An isoleucine on a strand of the target, a YcfA family protein from Cyanophyceae, lay under several side chains of the starting nanobody. A leucine, a lysine and an arginine followed it along the strand, and the end of a helix bordered the site.

Target sequence: MKSISGKNFCKILERKGWILKRIKGSHHIYQNPQNNRIVSVPVHRNQDLKLGILGVLMKTANISEDELK

Starting nanobody, numbered sequentially along the chain: QVQLQESGGGLVQTGGSLRLSCKASGRTSSISIAAWSRQAPGKQREFVASITIKDGRTYYSGSVKGRFTVSRDNAKETVYLQMNDLKPEDSAVYYCAADLEDDEAYGIPSRFYWGRGTQVTVSS

Folding the sequences together gives this model.
């Protein structure tokens, strides 16, 4: 599985309707308004997420590998 | 409980402008975040913009940044979305949403309240 940047993960969340609530340091905080889950995405310019972090974010946000494009 | 009513949608030509309003009623003093989302036919509802009511900070999706401005009025019971340089891709039903800061403090699960939406149609 090839990783993507935190910046691009945020774009996927936005296209899926997650609302950007807050930016705290490098972390962009999104909430899914349908189930109230919250994810915190580390954003460092165009740097790719570490695979461990990406895996956790995908699981929490219920995002599959196919949706990463 | 909070009720939201959007207005200001309509038909506009490419390059034109519209200003949407979202009037809140009910427990409006508890609103912490107001947001705009939109849904085009056959697509998922997507985030457009949000504003933190307390400090006025704004956030935008990449697709609208630089063209749209979210704001609030002095009474803090109405939130606006100024849409400039409109494109056919912006055509959608626009929904206002609000999150209440006190829901978790009172043991109520956090949730967004939604308006009924207003249609924006941008012709080429």
């Amino acid at each position: 599985m090839k990783s993507i940047s935190g910046k691009n993960f945020c774009k996927i969340l936005e296209r899926k309707g997650w609302i950007l609530k807050r930016i705290k340091g490098s972390h962009h905080i999104y909430q899914n308004p349908q189930n109230n889950r919250i994810v915190s995405v580390p954003v460092h310019r165009n740097q790719d997420l570490k695979l461990g972090i990406l895996g956790v974010l995908m699981k929490t946000a219920n995002i599959s590998e196919d949706e990463l494009k | 409980q909070v009720q939201l009513q959007e207005s200001g949608g309509g038909l506009v030509q490419t390059g034109g402008s519209l200003r949407l309003s979202c009037k809140a009623s009910g427990r409006t003093s508890s609103i912490s975040i107001a947001a705009w989302s939109r849904q085009a036919p056959g697509k998922q509802r997507e985030f457009v913009a949000s504003i933190t009511i307390k400090d006025g900070r704004t956030y935008y999706s990449g697709s609208v940044k630089g063209r749209f401005t979210v704001s609030r009025d002095n009474a803090k019971e109405t939130v606006y979305l100024q849409m400039n340089d409109l494109k056919p891709e912006d055509s959608a039903v626009y929904y206002c949403a609000a999150d209440l800061e006190d829901d978790e403090a009172y043991g109520i699960p956090s949730r967004f309240y939604w308006g009924r939406g207003t249609q924006v149609t941008v012709s080429s």

All structures and effects on binding were computed, and none was measured. Each mutant was made from the incumbent, the best design up to that point, and compared with it.

## T52Y

The binder's CDR2 was changed from T to Y at position 52, where the threonine had only grazed the target's K21. Following this substitution, the target was predicted to be bound worse than by the incumbent. No reliable pose emerged, but a large ring may have been hard to fit beside the lysine.

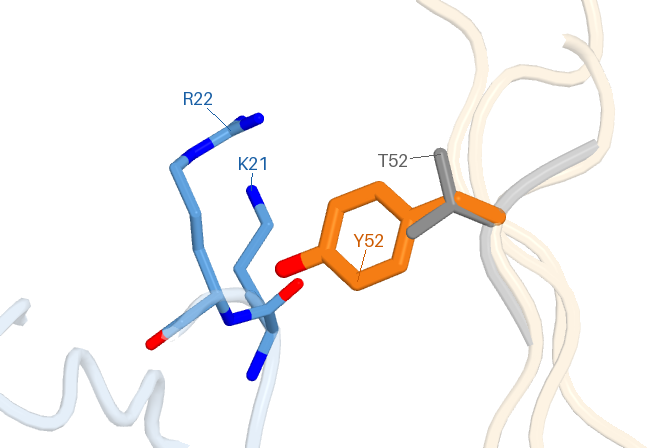
T52Y laid onto the earlier pose, with the old side chain gray, the new one orange and target residues K21 and R22 blue. These views use one predicted model apiece and draw its polar contacts as dashes; the text follows the consensus of the predictions, so the two can differ.

## I33A

In CDR1, I to A at position 33 shortened another side chain that brushed the target's K21. With alanine, the modelled binder held the target about as firmly, and the substitution was not kept.

A33 lightly touched the target's I19, and the pose shifted. The binder's F47 traded packing on target E14 and I19 for K16 and G17. Binder S50 lost its hydrogen bond to the target's L20 backbone, while binder S37 gained one to target Q34. These gains and losses may have cancelled out.

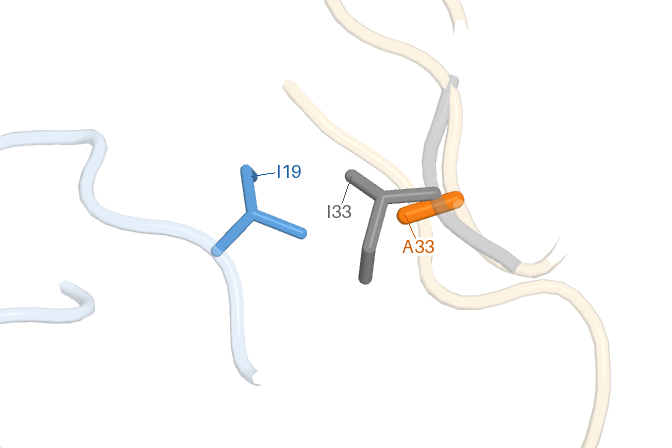
I33A beside target I19, with the old binder laid onto the new pose.

## F112E

F to E at position 112 replaced a CDR3 ring that lay against the target's I19, Q31 and P33. Next to the incumbent, this mutant was predicted to bind far worse. It could not be placed with confidence. A carboxylate is costly to strip of water and probably suited this largely nonpolar patch poorly.

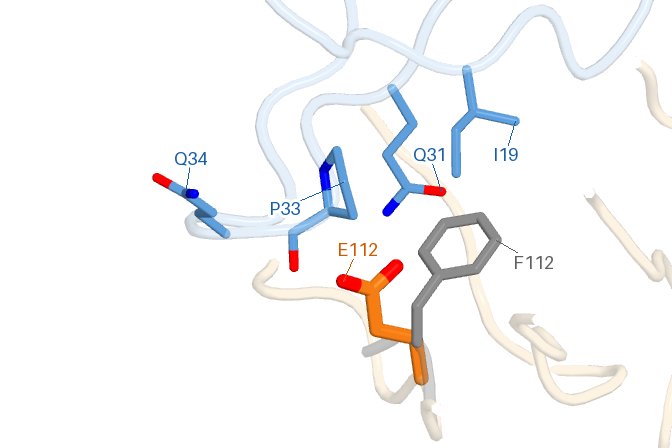
F112E laid onto the earlier pose, with target I19, Q31, P33 and Q34.

## S50W

S to W at position 50 removed a CDR2 hydroxyl that hydrogen-bonded to the backbone of the target's L20. There was reason to expect weaker binding from this substitution. The pose was uncertain, but tryptophan likely gave up that bond while pushing bulk toward the strand.

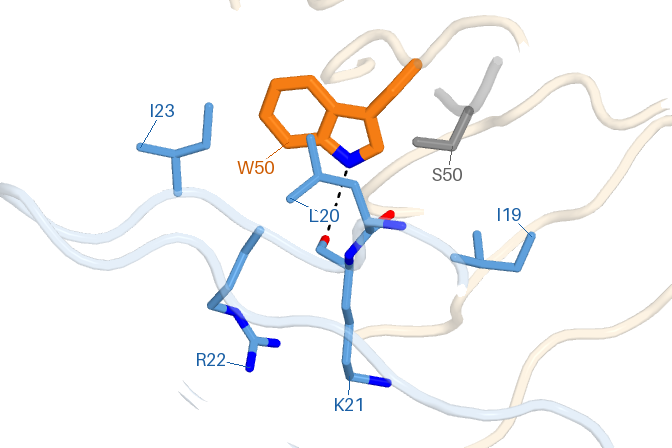
S50W beside the target stretch from I19 to I23.

## F112I

F to I at position 112 put a branched aliphatic group in place of the ring covering target I19, Q31 and P33. The computed outcome was a greatly destabilized complex. No dependable pose was found. Hydrophobicity alone was apparently insufficient, perhaps because isoleucine lacks the reach and flat face of phenylalanine.

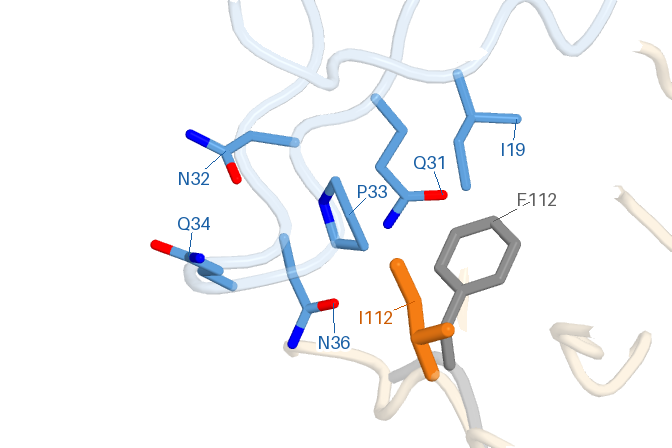
F112I overlaid on the earlier pose, near target residues including I19, Q31 and P33.

## R111Y

In CDR3, R to Y at position 111 altered a residue in marginal contact with the target's N36. The binder was now expected to bind the target less readily. Its placement was unresolved, and so slight an original contact did not explain the loss.

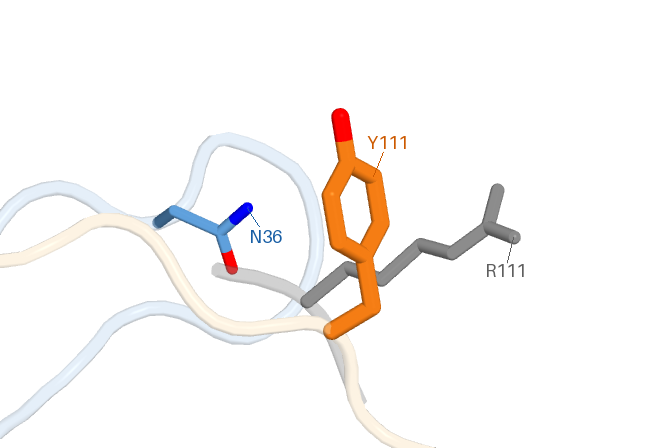
R111Y next to target N36.

## S50V

S to V at position 50 exchanged the serine bonded to the target's L20 backbone for a small nonpolar residue. Following the substitution, predicted binding was far worse than the incumbent's. There was no trustworthy pose to inspect. Since valine is much smaller than tryptophan, the missing hydroxyl seemed a likelier common cause than bulk alone.

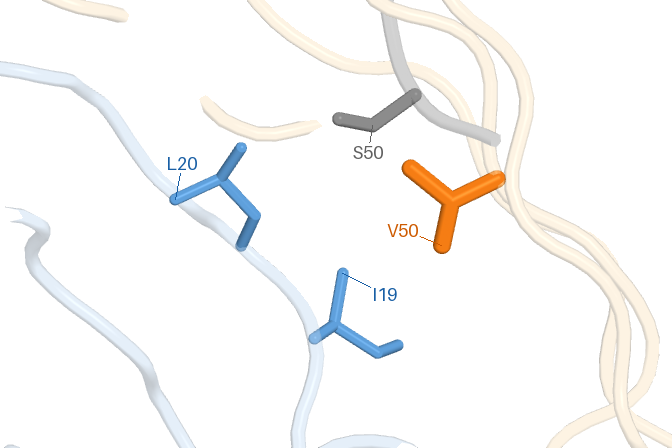
S50V with target I19 and L20.

## Y59T

Y to T at position 59 removed a CDR2 ring that rested on the target's L20, R22 and I23 and hydrogen-bonded to the I23 backbone. With threonine, the binder was predicted to hold the target less firmly. No clear pose resulted. Threonine retains a hydroxyl, but was presumably too short to cover the strand or reach the same backbone partner.

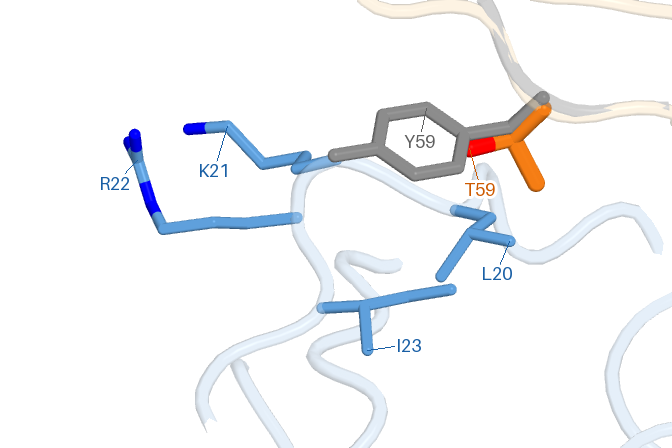
Y59T laid onto the earlier pose, along target L20, K21, R22 and I23.

## D99R

D to R at position 99 reversed the charge of a CDR3 residue that formed a salt bridge with the target's K21. Compared with the incumbent, the mutant bound far worse in the calculation. Its geometry remained uncertain, but attraction to the lysine had probably turned into repulsion.

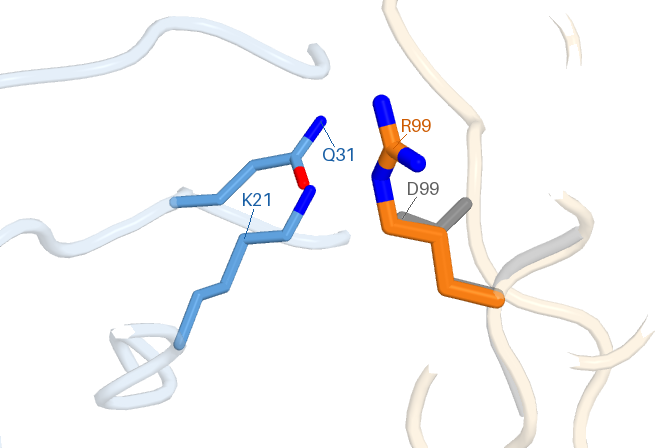
D99R overlaid on the earlier pose, with target K21 and Q31.

## F112A

F to A at position 112 cut the side chain covering target I19, Q31 and P33 down to a methyl group. Binding was expected to be much weaker. Again no pose was convincing. Alanine adds neither charge nor branching, which suggested that losing the ring was itself costly.

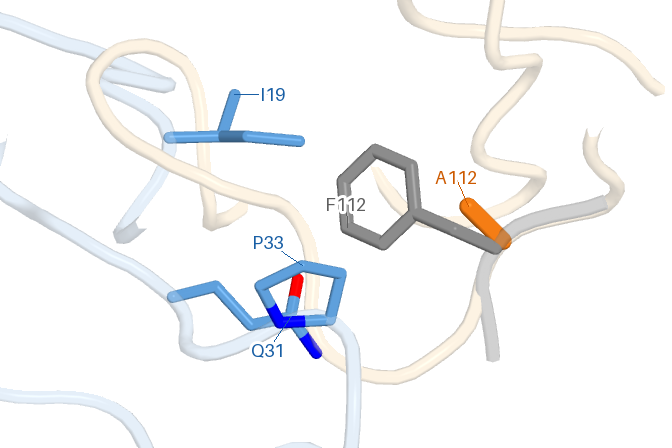
F112A laid onto the earlier pose, facing target I19, Q31 and P33.

## R111T

R to T at position 111 put a short, neutral residue where arginine had skimmed the target's N36. The predicted stability of the complex was essentially unchanged, and the incumbent stayed. Threonine touched N36 just as lightly. The positive charge therefore seemed dispensable, and tyrosine's earlier penalty may have come from its rigid bulk.

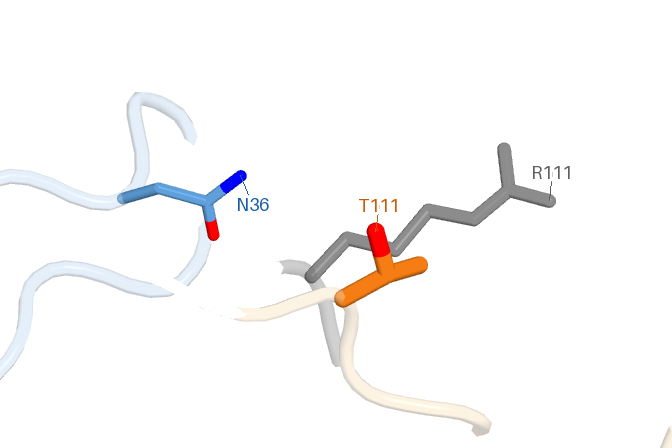
R111T beside target N36.

## T52V

T to V at position 52 swapped a hydroxyl for a methyl on the residue grazing the target's K21. The binder was expected to bind much as before, and threonine was retained. Valine made the same faint contact. Taken with the tyrosine mutant, this suggested that size mattered more here than polarity.

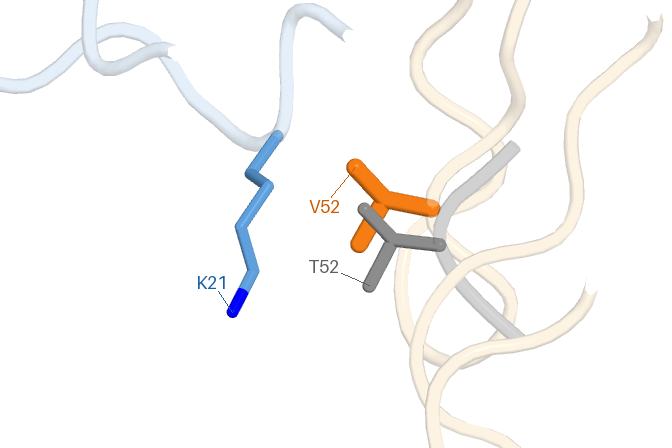
T52V beside target K21.

## I33L

I to L at position 33 moved the branch point of a CDR1 side chain that had scarcely reached the target's K21. Following this substitution, the target was predicted to be bound better, and the mutant became the incumbent.

L33 now packed against that lysine. Leucine branches one carbon farther from the backbone, which plausibly brought its methyl groups against the hydrocarbon stem of K21. A lysine can accept such packing while its charged tip pairs with an acid such as the binder's D99.

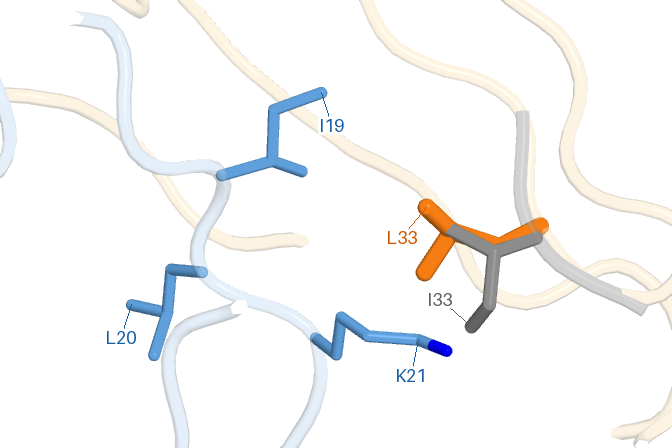
I33L with target I19, L20 and K21.

## A35I

With L33 carried forward, A to I at position 35 enlarged a CDR1 residue seated on the target's I19. The modelled binder held the target far less firmly.

I35 still packed against I19, but the pose moved. The binder's R45 and F47 lost their backbone hydrogen bonds to target G17 and E14, respectively, and binder E46 came off target R15. Binder D99 gained a salt bridge to target R22, and binder S110 gained hydrogen bonds to target K21 and Q31. The added bulk probably levered the framework away from the helix end, at a cost the new bonds did not repay.

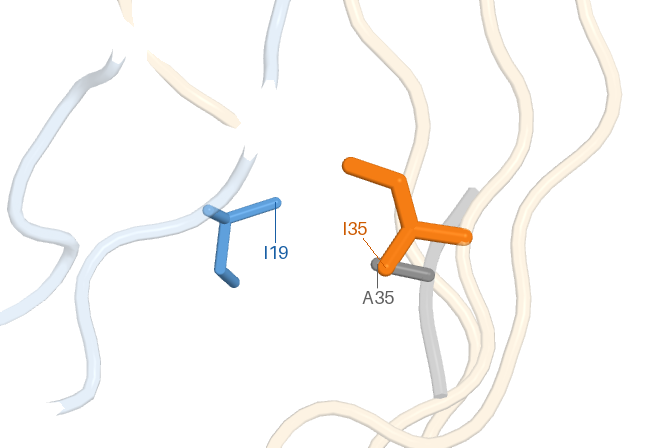
A35I against target I19.

## Y59M

Y to M at position 59 replaced a tyrosine that, in this incumbent, lay across target L20, K21, R22 and I23 and bonded to the I23 backbone. Next to the incumbent, the mutant was predicted to bind far worse. Methionine kept the packing from L20 to R22 but lost all contact with I23. Nonpolar coverage alone apparently could not replace a rigid ring with a hydroxyl at its tip.

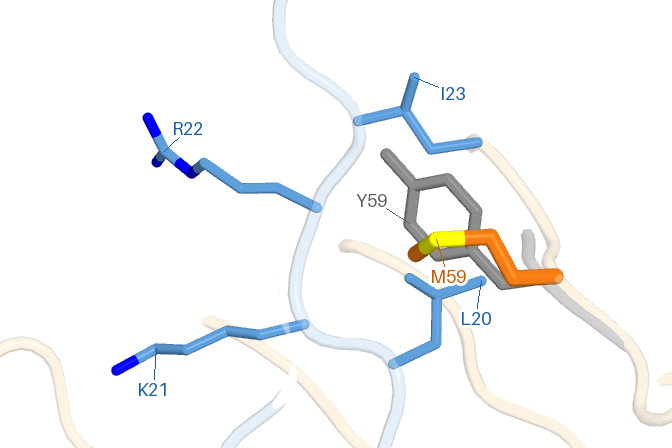
Y59M along target L20, K21, R22 and I23.

## S50L

S to L at position 50 again removed the hydroxyl bonded to the target's L20 backbone. There was reason to expect much weaker binding. As with tryptophan and valine, no credible pose emerged. Leucine may have shielded a polar backbone group from water without offering it a partner.

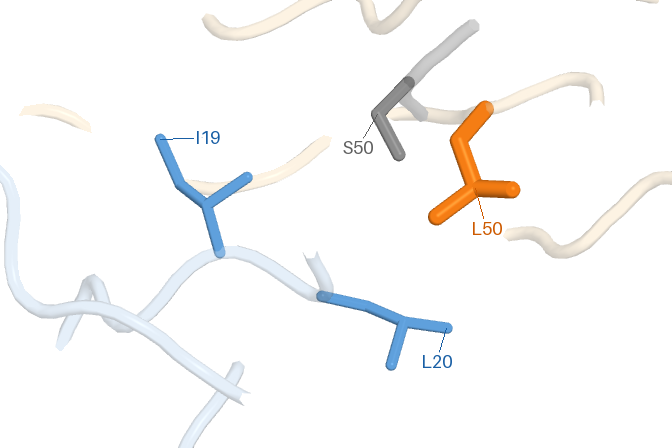
S50L near target I19 and L20.

## Y59R

Y to R at position 59 put a flexible cation in place of the ring spanning target L20 to I23 and bonding to the I23 backbone. The substitution strongly destabilized the modelled complex.

R59 still packed against target L20, and formed a salt bridge with E14 and a hydrogen bond with Y30 of the target. As in the A35I mutant, the binder's D99 and S110 found new partners while its R45, E46 and F47 lost contacts around the helix end. The new salt bridge probably could not offset losing those contacts and the hold on I23.

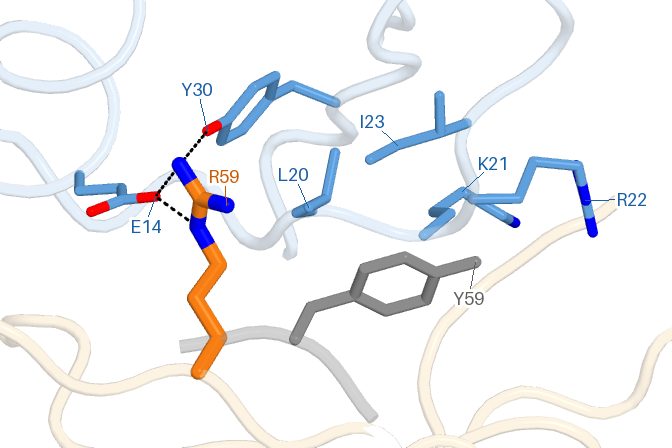
Y59R with target E14, Y30 and the stretch from L20 to I23.

## F112R

F to R at position 112 placed a long, charged side chain where the ring had met target I19, Q31 and P33. The binder was now expected to bind far less readily. No pose could be assigned reliably. Acidic, aliphatic, small and basic replacements had all fared badly, pointing to a need for a broad nonpolar face.

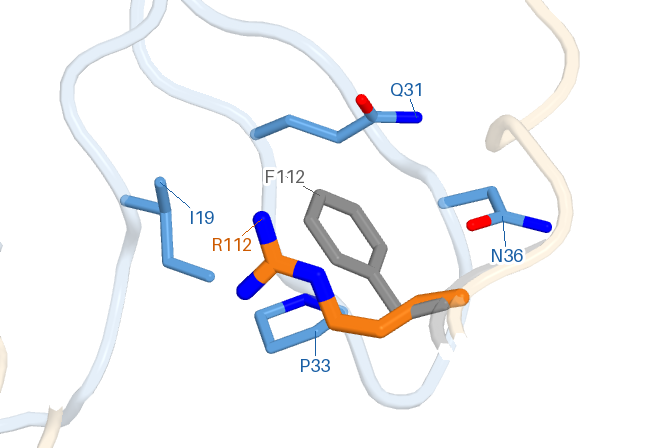
F112R laid onto the earlier pose, with target I19, Q31, P33 and N36.

## Y106P

Y to P at position 106 changed a CDR3 residue that had no persistent contact with the target. Following the substitution, the target was predicted to be bound better than by the incumbent, and proline was kept. P106 made no lasting contact either, so the contacts did not explain the gain. Proline restricts the backbone and might have favored a loop shape suited to binding.

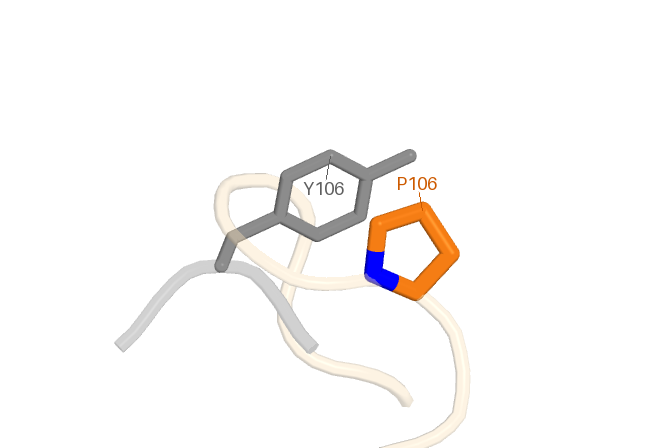
Y106P with the old binder laid onto the new pose and no target residue near enough to draw.

## The final design and the target's preferences

The best design carried I33L and Y106P: QVQLQESGGGLVQTGGSLRLSCKASGRTSSISLAAWSRQAPGKQREFVASITIKDGRTYYSGSVKGRFTVSRDNAKETVYLQMNDLKPEDSAVYYCAADLEDDEAPGIPSRFYWGRGTQVTVSS

It was predicted to bind far better than the starting nanobody, with moderate confidence in the modelled interface.

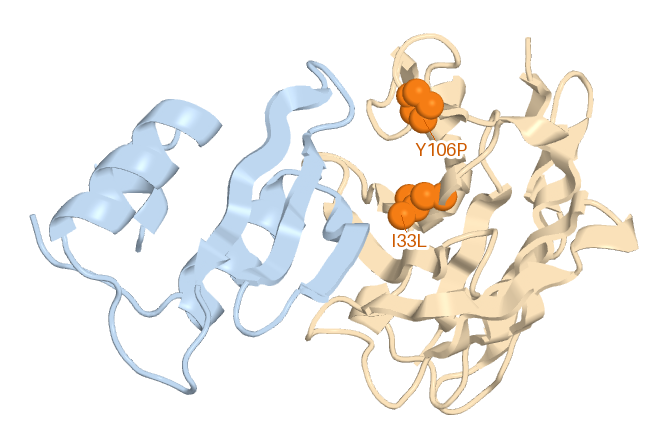
The whole final complex, with the target pale blue, the binder pale orange and the side chains from I33L and Y106P as orange spheres.

The predictions favored a binder that covered the target's I19, Q31 and P33 with phenylalanine at position 112 and met I19 with a small alanine at 35. Along the target's strand, they favored serine at 50 and tyrosine at 59, bonded to the backbone at L20 and I23. The target's K21 was best served by an acid at 99 and leucine at 33. The binder's framework residues R45, E46 and F47 were never substituted, but mutants that lost their backbone bonds at the helix end fared much worse.

There was some latitude away from this core: valine at 52 and threonine at 111 were tolerated, and proline at 106 was preferred. The predictions argued against tyrosine at 52 or 111, added bulk at 35, larger hydrophobic residues at 50, a positive charge at 99, and loss of the ring at 59 or 112.